The starting design is a nanobody that sits against a helical stretch and nearby loops of its target, a phage tail assembly chaperone-like domain-containing protein from Bilophila.

Target sequence: MKQDVIVVPSDRLIIIDGIPLQFDFPAPKNMHALQWHEGSGHIEWTDDINHPLTPDDYAADVAPFVALWEAEKARLDEEAAAAGAARIAEYNSEPARAARIRAERDRRLDATTWLVERHKEQTAGNIETSITGEDYAALLTYRQALRDLPQQEGFPWEGPDDPACPWPIEPEKV

Starting nanobody: QVQLVESGGGLVQAEGSLRLSCLVSGDYSENFFMGWYRQAPGKQREFVARIIGDGLIDYADSVRGRFTISKDNSKKTLYLQMGSLQPEDTAVYYCRLMDRGAYWGQGTQVTVSS

This is the structural model for those sequences.
């Protein structure tokens, strides 16, 4: 197996194939670094010359640091998986589902507000209205159904995209 | 200036047991890495078992479940308890310590007969 290993104890650093992890690990007190590249390498000592490493030395001198790195990587991966599961649980919580439905309801109310305001201005000004009284009543019924959505049995279902979420049918534009 | 002396090897029949000892002497700071390795005639030296720091223990697949590594820091001794021995376990067994440099013992012969 071709593998690159760098160990720098004073930096609390082990790099395997370019992937660094920084953590507390045991190492010889006078080791400055270990460098291993595809079947050979060396150990740098703070008070001695570099010692070369051959393939026969991998199991004894390199593999222990690889094992330490792998244990830390596994711990970090488990933490990340737990955090991901927690985020999914929060997204699917009842408060979060309810909030998403209310946000979509507010968007749909906002999308029709100008029609209500136009009709009210035209009526108050005795100007011919752009939509009929029947169409205006349908619009108001639609908007009230939106406001009442959180009061329906089953709220908040599985969120705004759940087929069970009973979004009122939008009136045809005029 | 660390010295390693292995002992406890010998001749044993298949399915037998042996306990190897490795006495560490000299001036060293802490036992960061201690391990057992073996070399059969005409073969490369291979990993058997190791202890890293205070508790990460690792075994070669060929000995997992049959061998147990342990250490006694008060006696400065590393142990290898070998059970269910087979002829393919025949080798010279070496102790290794990584401290101020890499240290090997002189080895102890283990011979497993049928």
């Amino acid at each position: 197996m071709k593998q690159d290993v760098i160990v720098v104890p004073s930096d609390r650093l082990i790099i395997i194939d370019g992937i660094p992890l920084q953590f507390d690990f045991p190492a010889p007190k006078n080791m400055h670094a270990l460098q291993w590249h595809e079947g050979s390498g060396h150990i740098e000592w703070t008070d001695d010359i570099n010692h070369p490493l051959t393939p026969d030395d991998y199991a004894a001198d390199v593999a222990p640091f690889v094992a330490l790195w792998e244990a830390e990587k596994a711990r970090l991966d488990e933490e990340a998986a737990a955090a991901g599961a927690a985020r999914i649980a929060e997204y699917n919580s009842e408060p979060a589902r309810a909030a998403r439905i209310r946000a979509e309801r507010d968007r749909r109310l906002d999308a029709t507000t100008w029609l209500v305001e136009r009709h009210k201005e035209q009526t108050a000004g005795n100007i011919e209205t752009s939509i009929t009284g029947e169409d205006y009543a349908a619009l108001l019924t639609y908007r009230q159904a939106l406001r009442d959505l959180p009061q329906q049995e089953g709220f908040p279902w599985e969120g705004p995209d759940d087929p069970a979420c009973p979004w009122p049918i939008e009136p045809e534009k005029v | 200036q660390v010295q390693l002396v292995e002992s406890g090897g010998g001749l044993v029949q298949a399915e037998g047991s042996l306990r190897l000892s490795c006495l560490v002497s000299g001036d060293y700071s802490e036992n960061f890495f201690m391990g057992w390795y073996r070399q059969a005639p005409g073969k490369q030296r291979e990993f058997v078992a190791r202890i890293i720091g205070d508790g990460l223990i690792d075994y070669a697949d060929s000995v997992r479940g049959r061998f147990t590594i342990s250490k006694d820091n008060s006696k400065k001794t590393l142990y290898l308890q070998m059970g269910s021995l087979q002829p393919e376990d025949t080798a010279v067994y070496y102790c290794r310590l990584m401290d101020r440099g890499a240290y090997w013992g002189q080895g102890t012969q283990v011979t497993v007969s049928s």

All structures and outcomes here are computed rather than measured, so real binding may differ. Residues are numbered sequentially along each chain, not by an antibody scheme.

In the nanobody's CDR1, F32 rests on target P26 and F33 on target P64. From CDR2, R50, I52 and L56 cover target A63, P64, A67 and L68. In CDR3, R96 and R100 form salt bridges with target D61 and D47 respectively, while M98 lies against target D61 and F65. Framework residues Y37 and W104 meet target A60. Each round mutates the working design, the best one so far.

What happens with F32Y/M98L? Predicted affinity falls. Binder F32, on target P26, gains a hydroxyl, and the flexible methionine against target D61 and F65 becomes a branched leucine. The variant has no reliable placement, so neither change can be singled out.

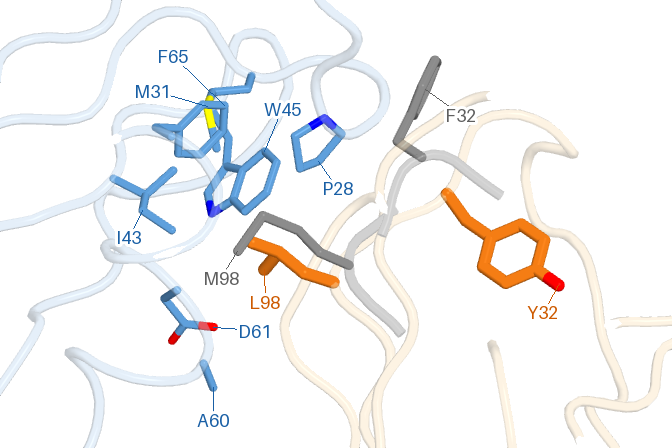
Binder M98L and F32Y near target P28, D61 and F65, with old side chains gray, new ones orange and target residues blue. Throughout, dashed lines are the polar contacts of just the one model drawn; a bond that most other predictions lack is treated as absent in the text.

How does R96N/R100W fare? It is strongly disfavored by the calculation. The arginines that pair with target D61 and D47 both become neutral. Lost attraction to these acids is a plausible cause, though the new contacts are unknown.

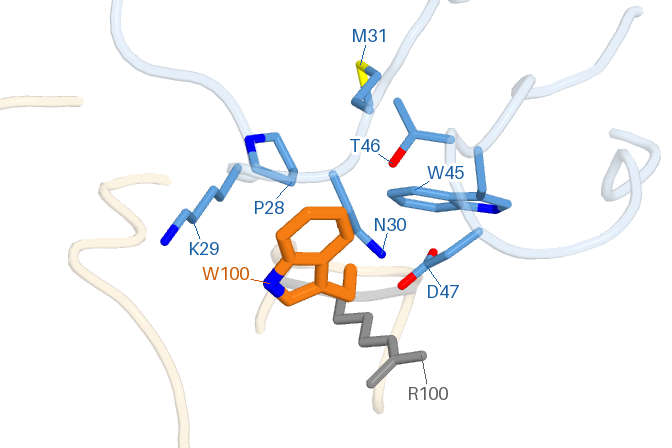
Binder R100W, overlaid on the earlier pose, near target N30, W45 and D47.

What does R50K/L56F/D99N/R100K do? Predicted affinity drops sharply. The lysines keep the charge of binder R50, which hydrogen-bonds to the backbone of target A59, and of R100, which pairs with target D47. Keeping those charges is apparently not enough, but the leucine on target A67 and L68 and the aspartate near target W45 change too.

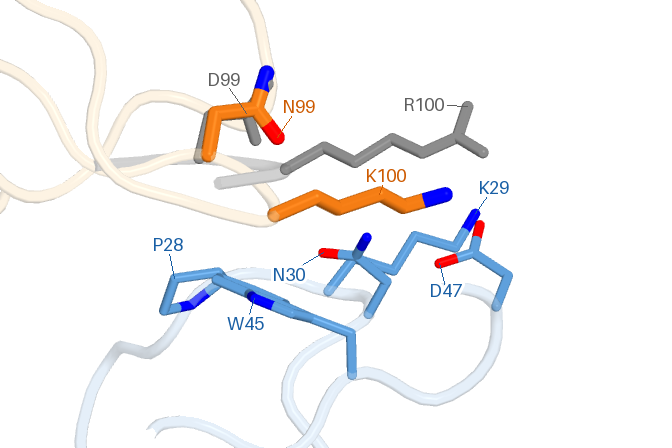
Binder R100K and D99N, overlaid on the earlier pose, near target N30, W45 and D47.

What about F33W/G53L/D99S/R100A? This set is predicted to be very harmful. It adds bulk beside target P64 and P26 while removing the salt bridge to target D47. Either could matter, and there is no dependable model of the complex to decide between them.

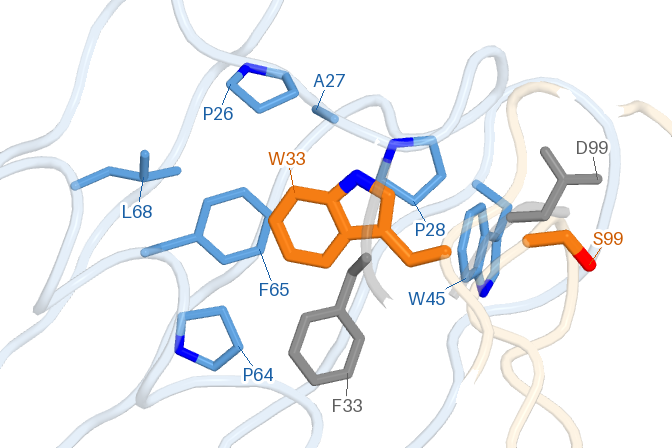
Binder F33W and D99S with target P28, W45, P64 and F65.

How does the nanobody respond to R96N/R100E? Its predicted affinity falls steeply. The salt bridge to target D61 is again given up, and a glutamate replaces the arginine facing target D47, where like charges would be expected to repel.

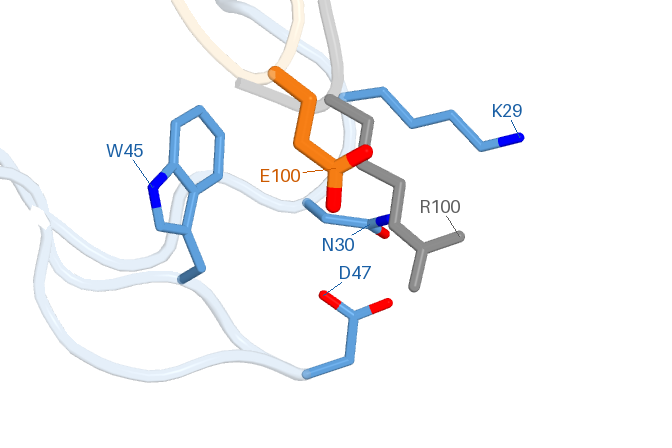
Binder R100E near target K29, N30, W45 and D47.

What comes of Y28F/L56K/D99L/R100Y? The calculation disfavors it heavily. Binder Y28 has no stable contact to lose, but L56K puts a charge where leucine meets the nonpolar target residues A67 and L68. That may be costly, although the CDR3 mutations near target N30 and D47 cannot be judged separately.

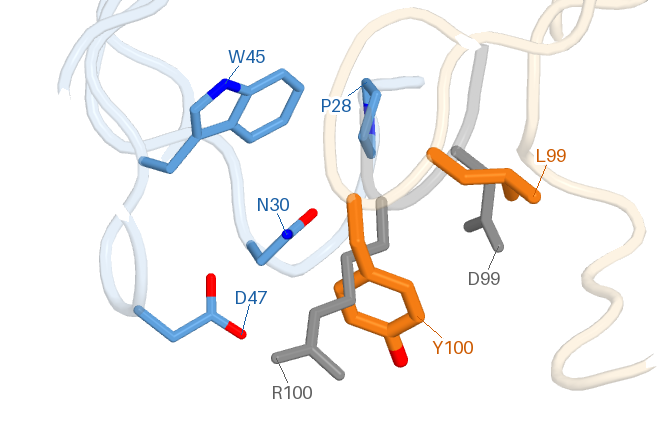
Binder R100Y and D99L near target P28, N30, W45 and D47.

Where does I52M/A102D lead? To a large fall in predicted affinity. Binder I52 fits against target P64 and L68, and a longer methionine may fit less well. Binder A102 makes no lasting contact, but an aspartate there adds negative charge to a loop that faces target acids.

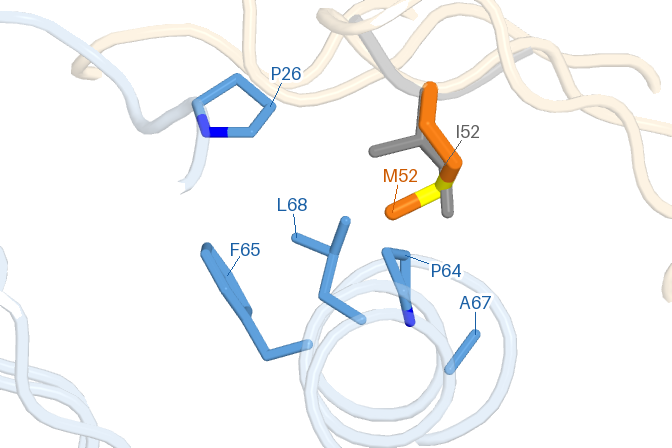
Binder I52M, overlaid on the earlier pose, among target P26, P64 and L68.

What is the effect of S29E/G53R/D99F/A102V? It is predicted to be highly harmful. Binder S29 only grazes target K29, as G53 does target P26 and D99 does target N30 and W45. All the replacements are larger, so crowding is possible, but such light contacts do not explain the result.

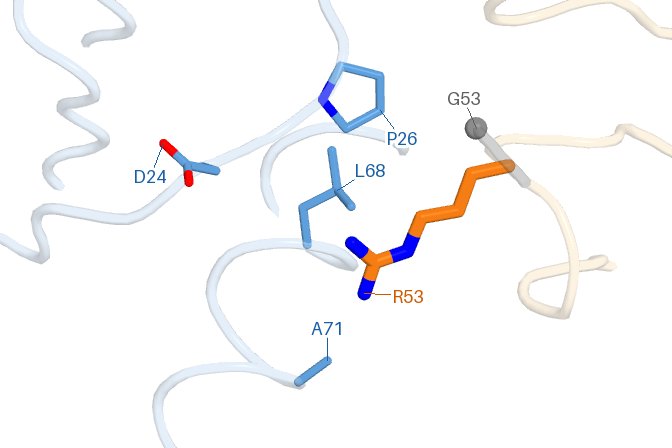
Binder G53R near target D24, P26, L68 and A71.

How does F32Y/R50K/I52V/R100A compare? It is far less favored than the starting sequence, which is still the working design. Conservative changes alter the side chains on target P26, A63, P64 and L68, while alanine cannot pair with target D47. Their separate costs are unknown.

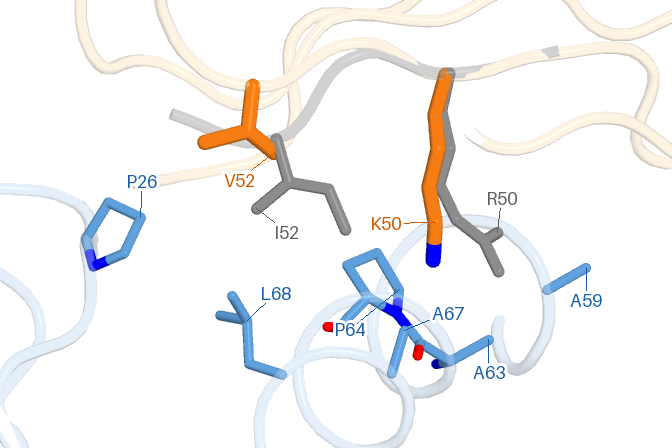
Binder R50K and I52V, overlaid on the earlier pose, near target A59, P64 and L68.

What follows from N31S/F33L/D58E/R100Y? Predicted affinity rises, and this becomes the working design. Binder Y100 trades the salt bridge for a hydrogen bond to target D47 and lies against both N30 and D47, suggesting that a ring with a polar tip suits this loop. Binder L33 keeps the contact with target P64, E58 brushes target A67, and S31 has no steady partner.

Elsewhere, binder F32 gains target P64 and F65, while R96 loses its packing on target A60 and M98 on target F65. R100Y also appears in an earlier, disfavored set, so the accompanying mutations evidently matter.

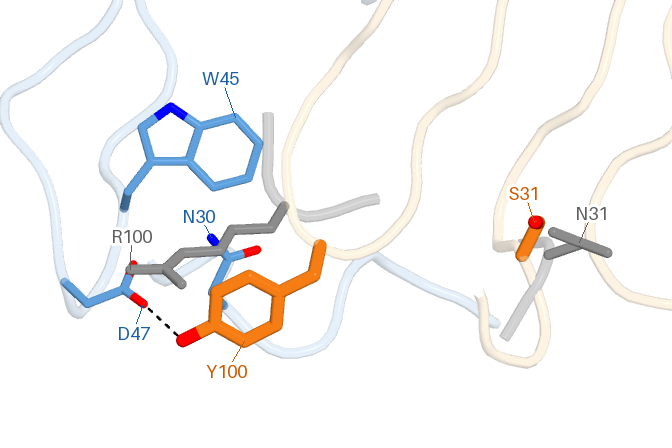
Binder R100Y and N31S with target N30, W45 and D47.

What does M98R/D99S bring? The pair is predicted to be helpful and is carried forward. Binder M98 rests on target P28 going into this round, whereas R98 lies along target I43 and forms salt bridges with target D57 and D61. A long, positively charged side chain plausibly suits this acidic patch. S99 only skims target W45, though removing its predecessor's negative charge may contribute.

The nanobody also shifts. Its F32 leaves target P26, A27 and P28, while its S31 settles on target P28 and K29 and hydrogen-bonds to the K29 backbone.

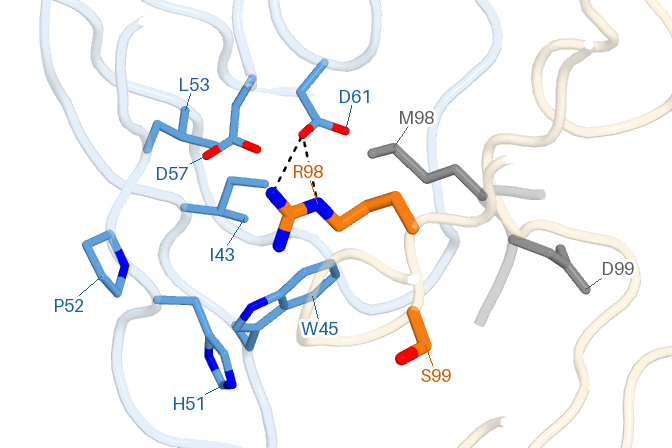
Binder R98 and S99, from M98R and D99S, near target I43, W45, D57 and D61.

How does L33R/G53T/R96Q/Y100H turn out? Predicted affinity falls a long way. In the working design, R96 pairs with target D57 and D61, which neutral glutamine cannot do in the same way. Binder Y100 now hydrogen-bonds to target N30 and D47 and also lies against W45, D48 and H51, a span that histidine may not cover. L33R adds a charge at target P28, so several causes are possible.

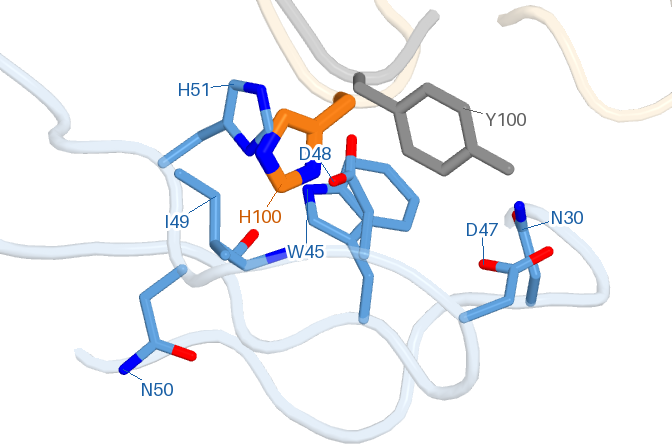
Binder Y100H, overlaid on the earlier pose, near target N30, W45, D47 and H51.

And S29D/E30D/F32A/G55S? The calculation favors it, making it the working design. None of the replaced residues holds a steady contact by this stage, including F32. Binder D29 now lightly touches target K29, perhaps with some charge attraction, S55 brushes target P26, and I52 gains target A27. These small changes do not clearly account for the gain.

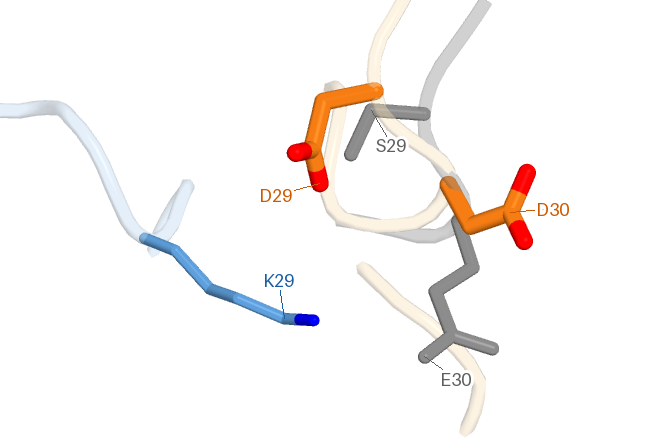
Binder S29D and E30D with target K29.

What results from L33K/L56F? This pair is predicted to do considerable harm. Binder L33 sits on target P28, and L56 on target P26 and L68. Lysine brings a charge to this nonpolar surface and phenylalanine a larger, rigid ring, either of which might spoil the fit.

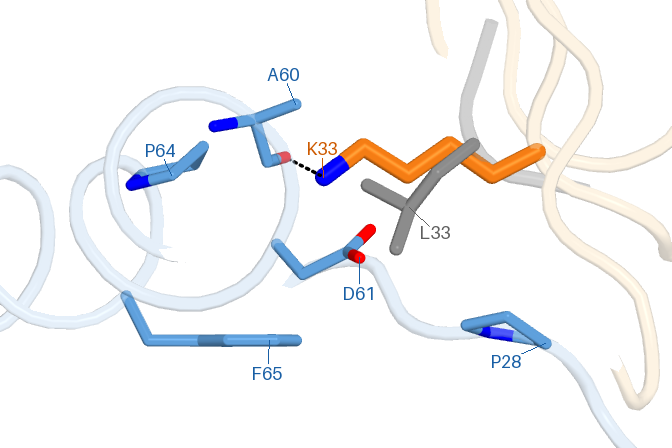
Binder L33K near target P28, D61, P64 and F65.

What does the calculation make of S31A/R96I? It strongly disfavors the pair, and the working design stays. Alanine lacks the hydroxyl that probably links binder S31 to the backbone of target K29, and isoleucine cannot form R96's salt bridges with target D57 and D61. Losing these polar contacts is a likely explanation, though the variant cannot be placed with confidence.

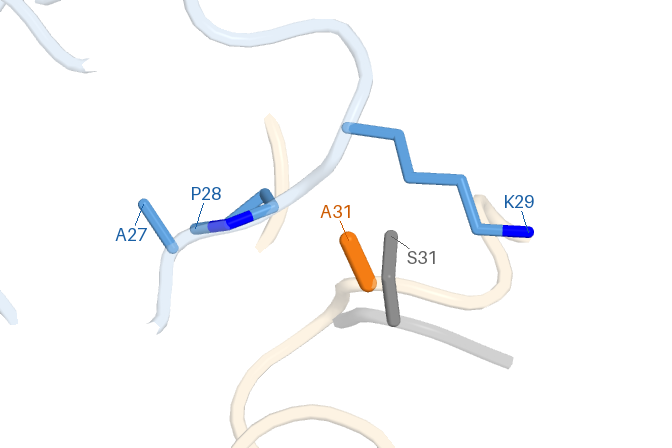
Binder S31A, overlaid on the earlier pose, beside target A27, P28 and K29.

The best design overall carries S29D/E30D/N31S/F32A/F33L/G55S/D58E/M98R/D99S/R100Y. Its predicted affinity is far above that of the start, and its interface is modelled with moderate confidence.

Final nanobody: QVQLVESGGGLVQAEGSLRLSCLVSGDYDDSALMGWYRQAPGKQREFVARIIGDSLIEYADSVRGRFTISKDNSKKTLYLQMGSLQPEDTAVYYCRLRSYGAYWGQGTQVTVSS

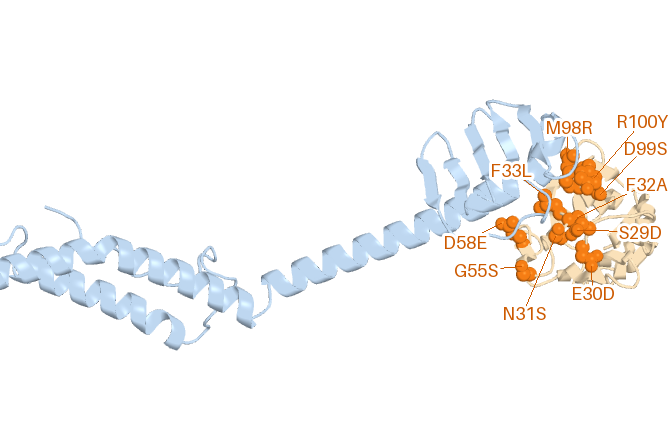
The final complex, with the target pale blue, the binder pale orange and side chains that differ from the start as orange spheres.

Against this target, the predictions favor arginines at binder positions 96 and 98, facing target D57 and D61. They favor tyrosine at binder position 100, where it can hydrogen-bond to target N30 and D47 and rest against W45 and H51. Medium-sized nonpolar side chains, binder L33, I52 and L56, cover target P26 through P28 and L68. Binder S31 and R50 supply hydrogen bonds to the target backbone at K29 and A59, and framework Y37 rests on target A60.

The calculation disfavors sets that remove the charge of binder R96, place a positive charge at position 33 or 56, enlarge G53, or replace R50 or I52, even conservatively. Because every round changes several residues, these preferences are inferred from combinations. Together they point to positive charge at the target's acidic patch and compact, uncharged side chains on its proline-containing loop.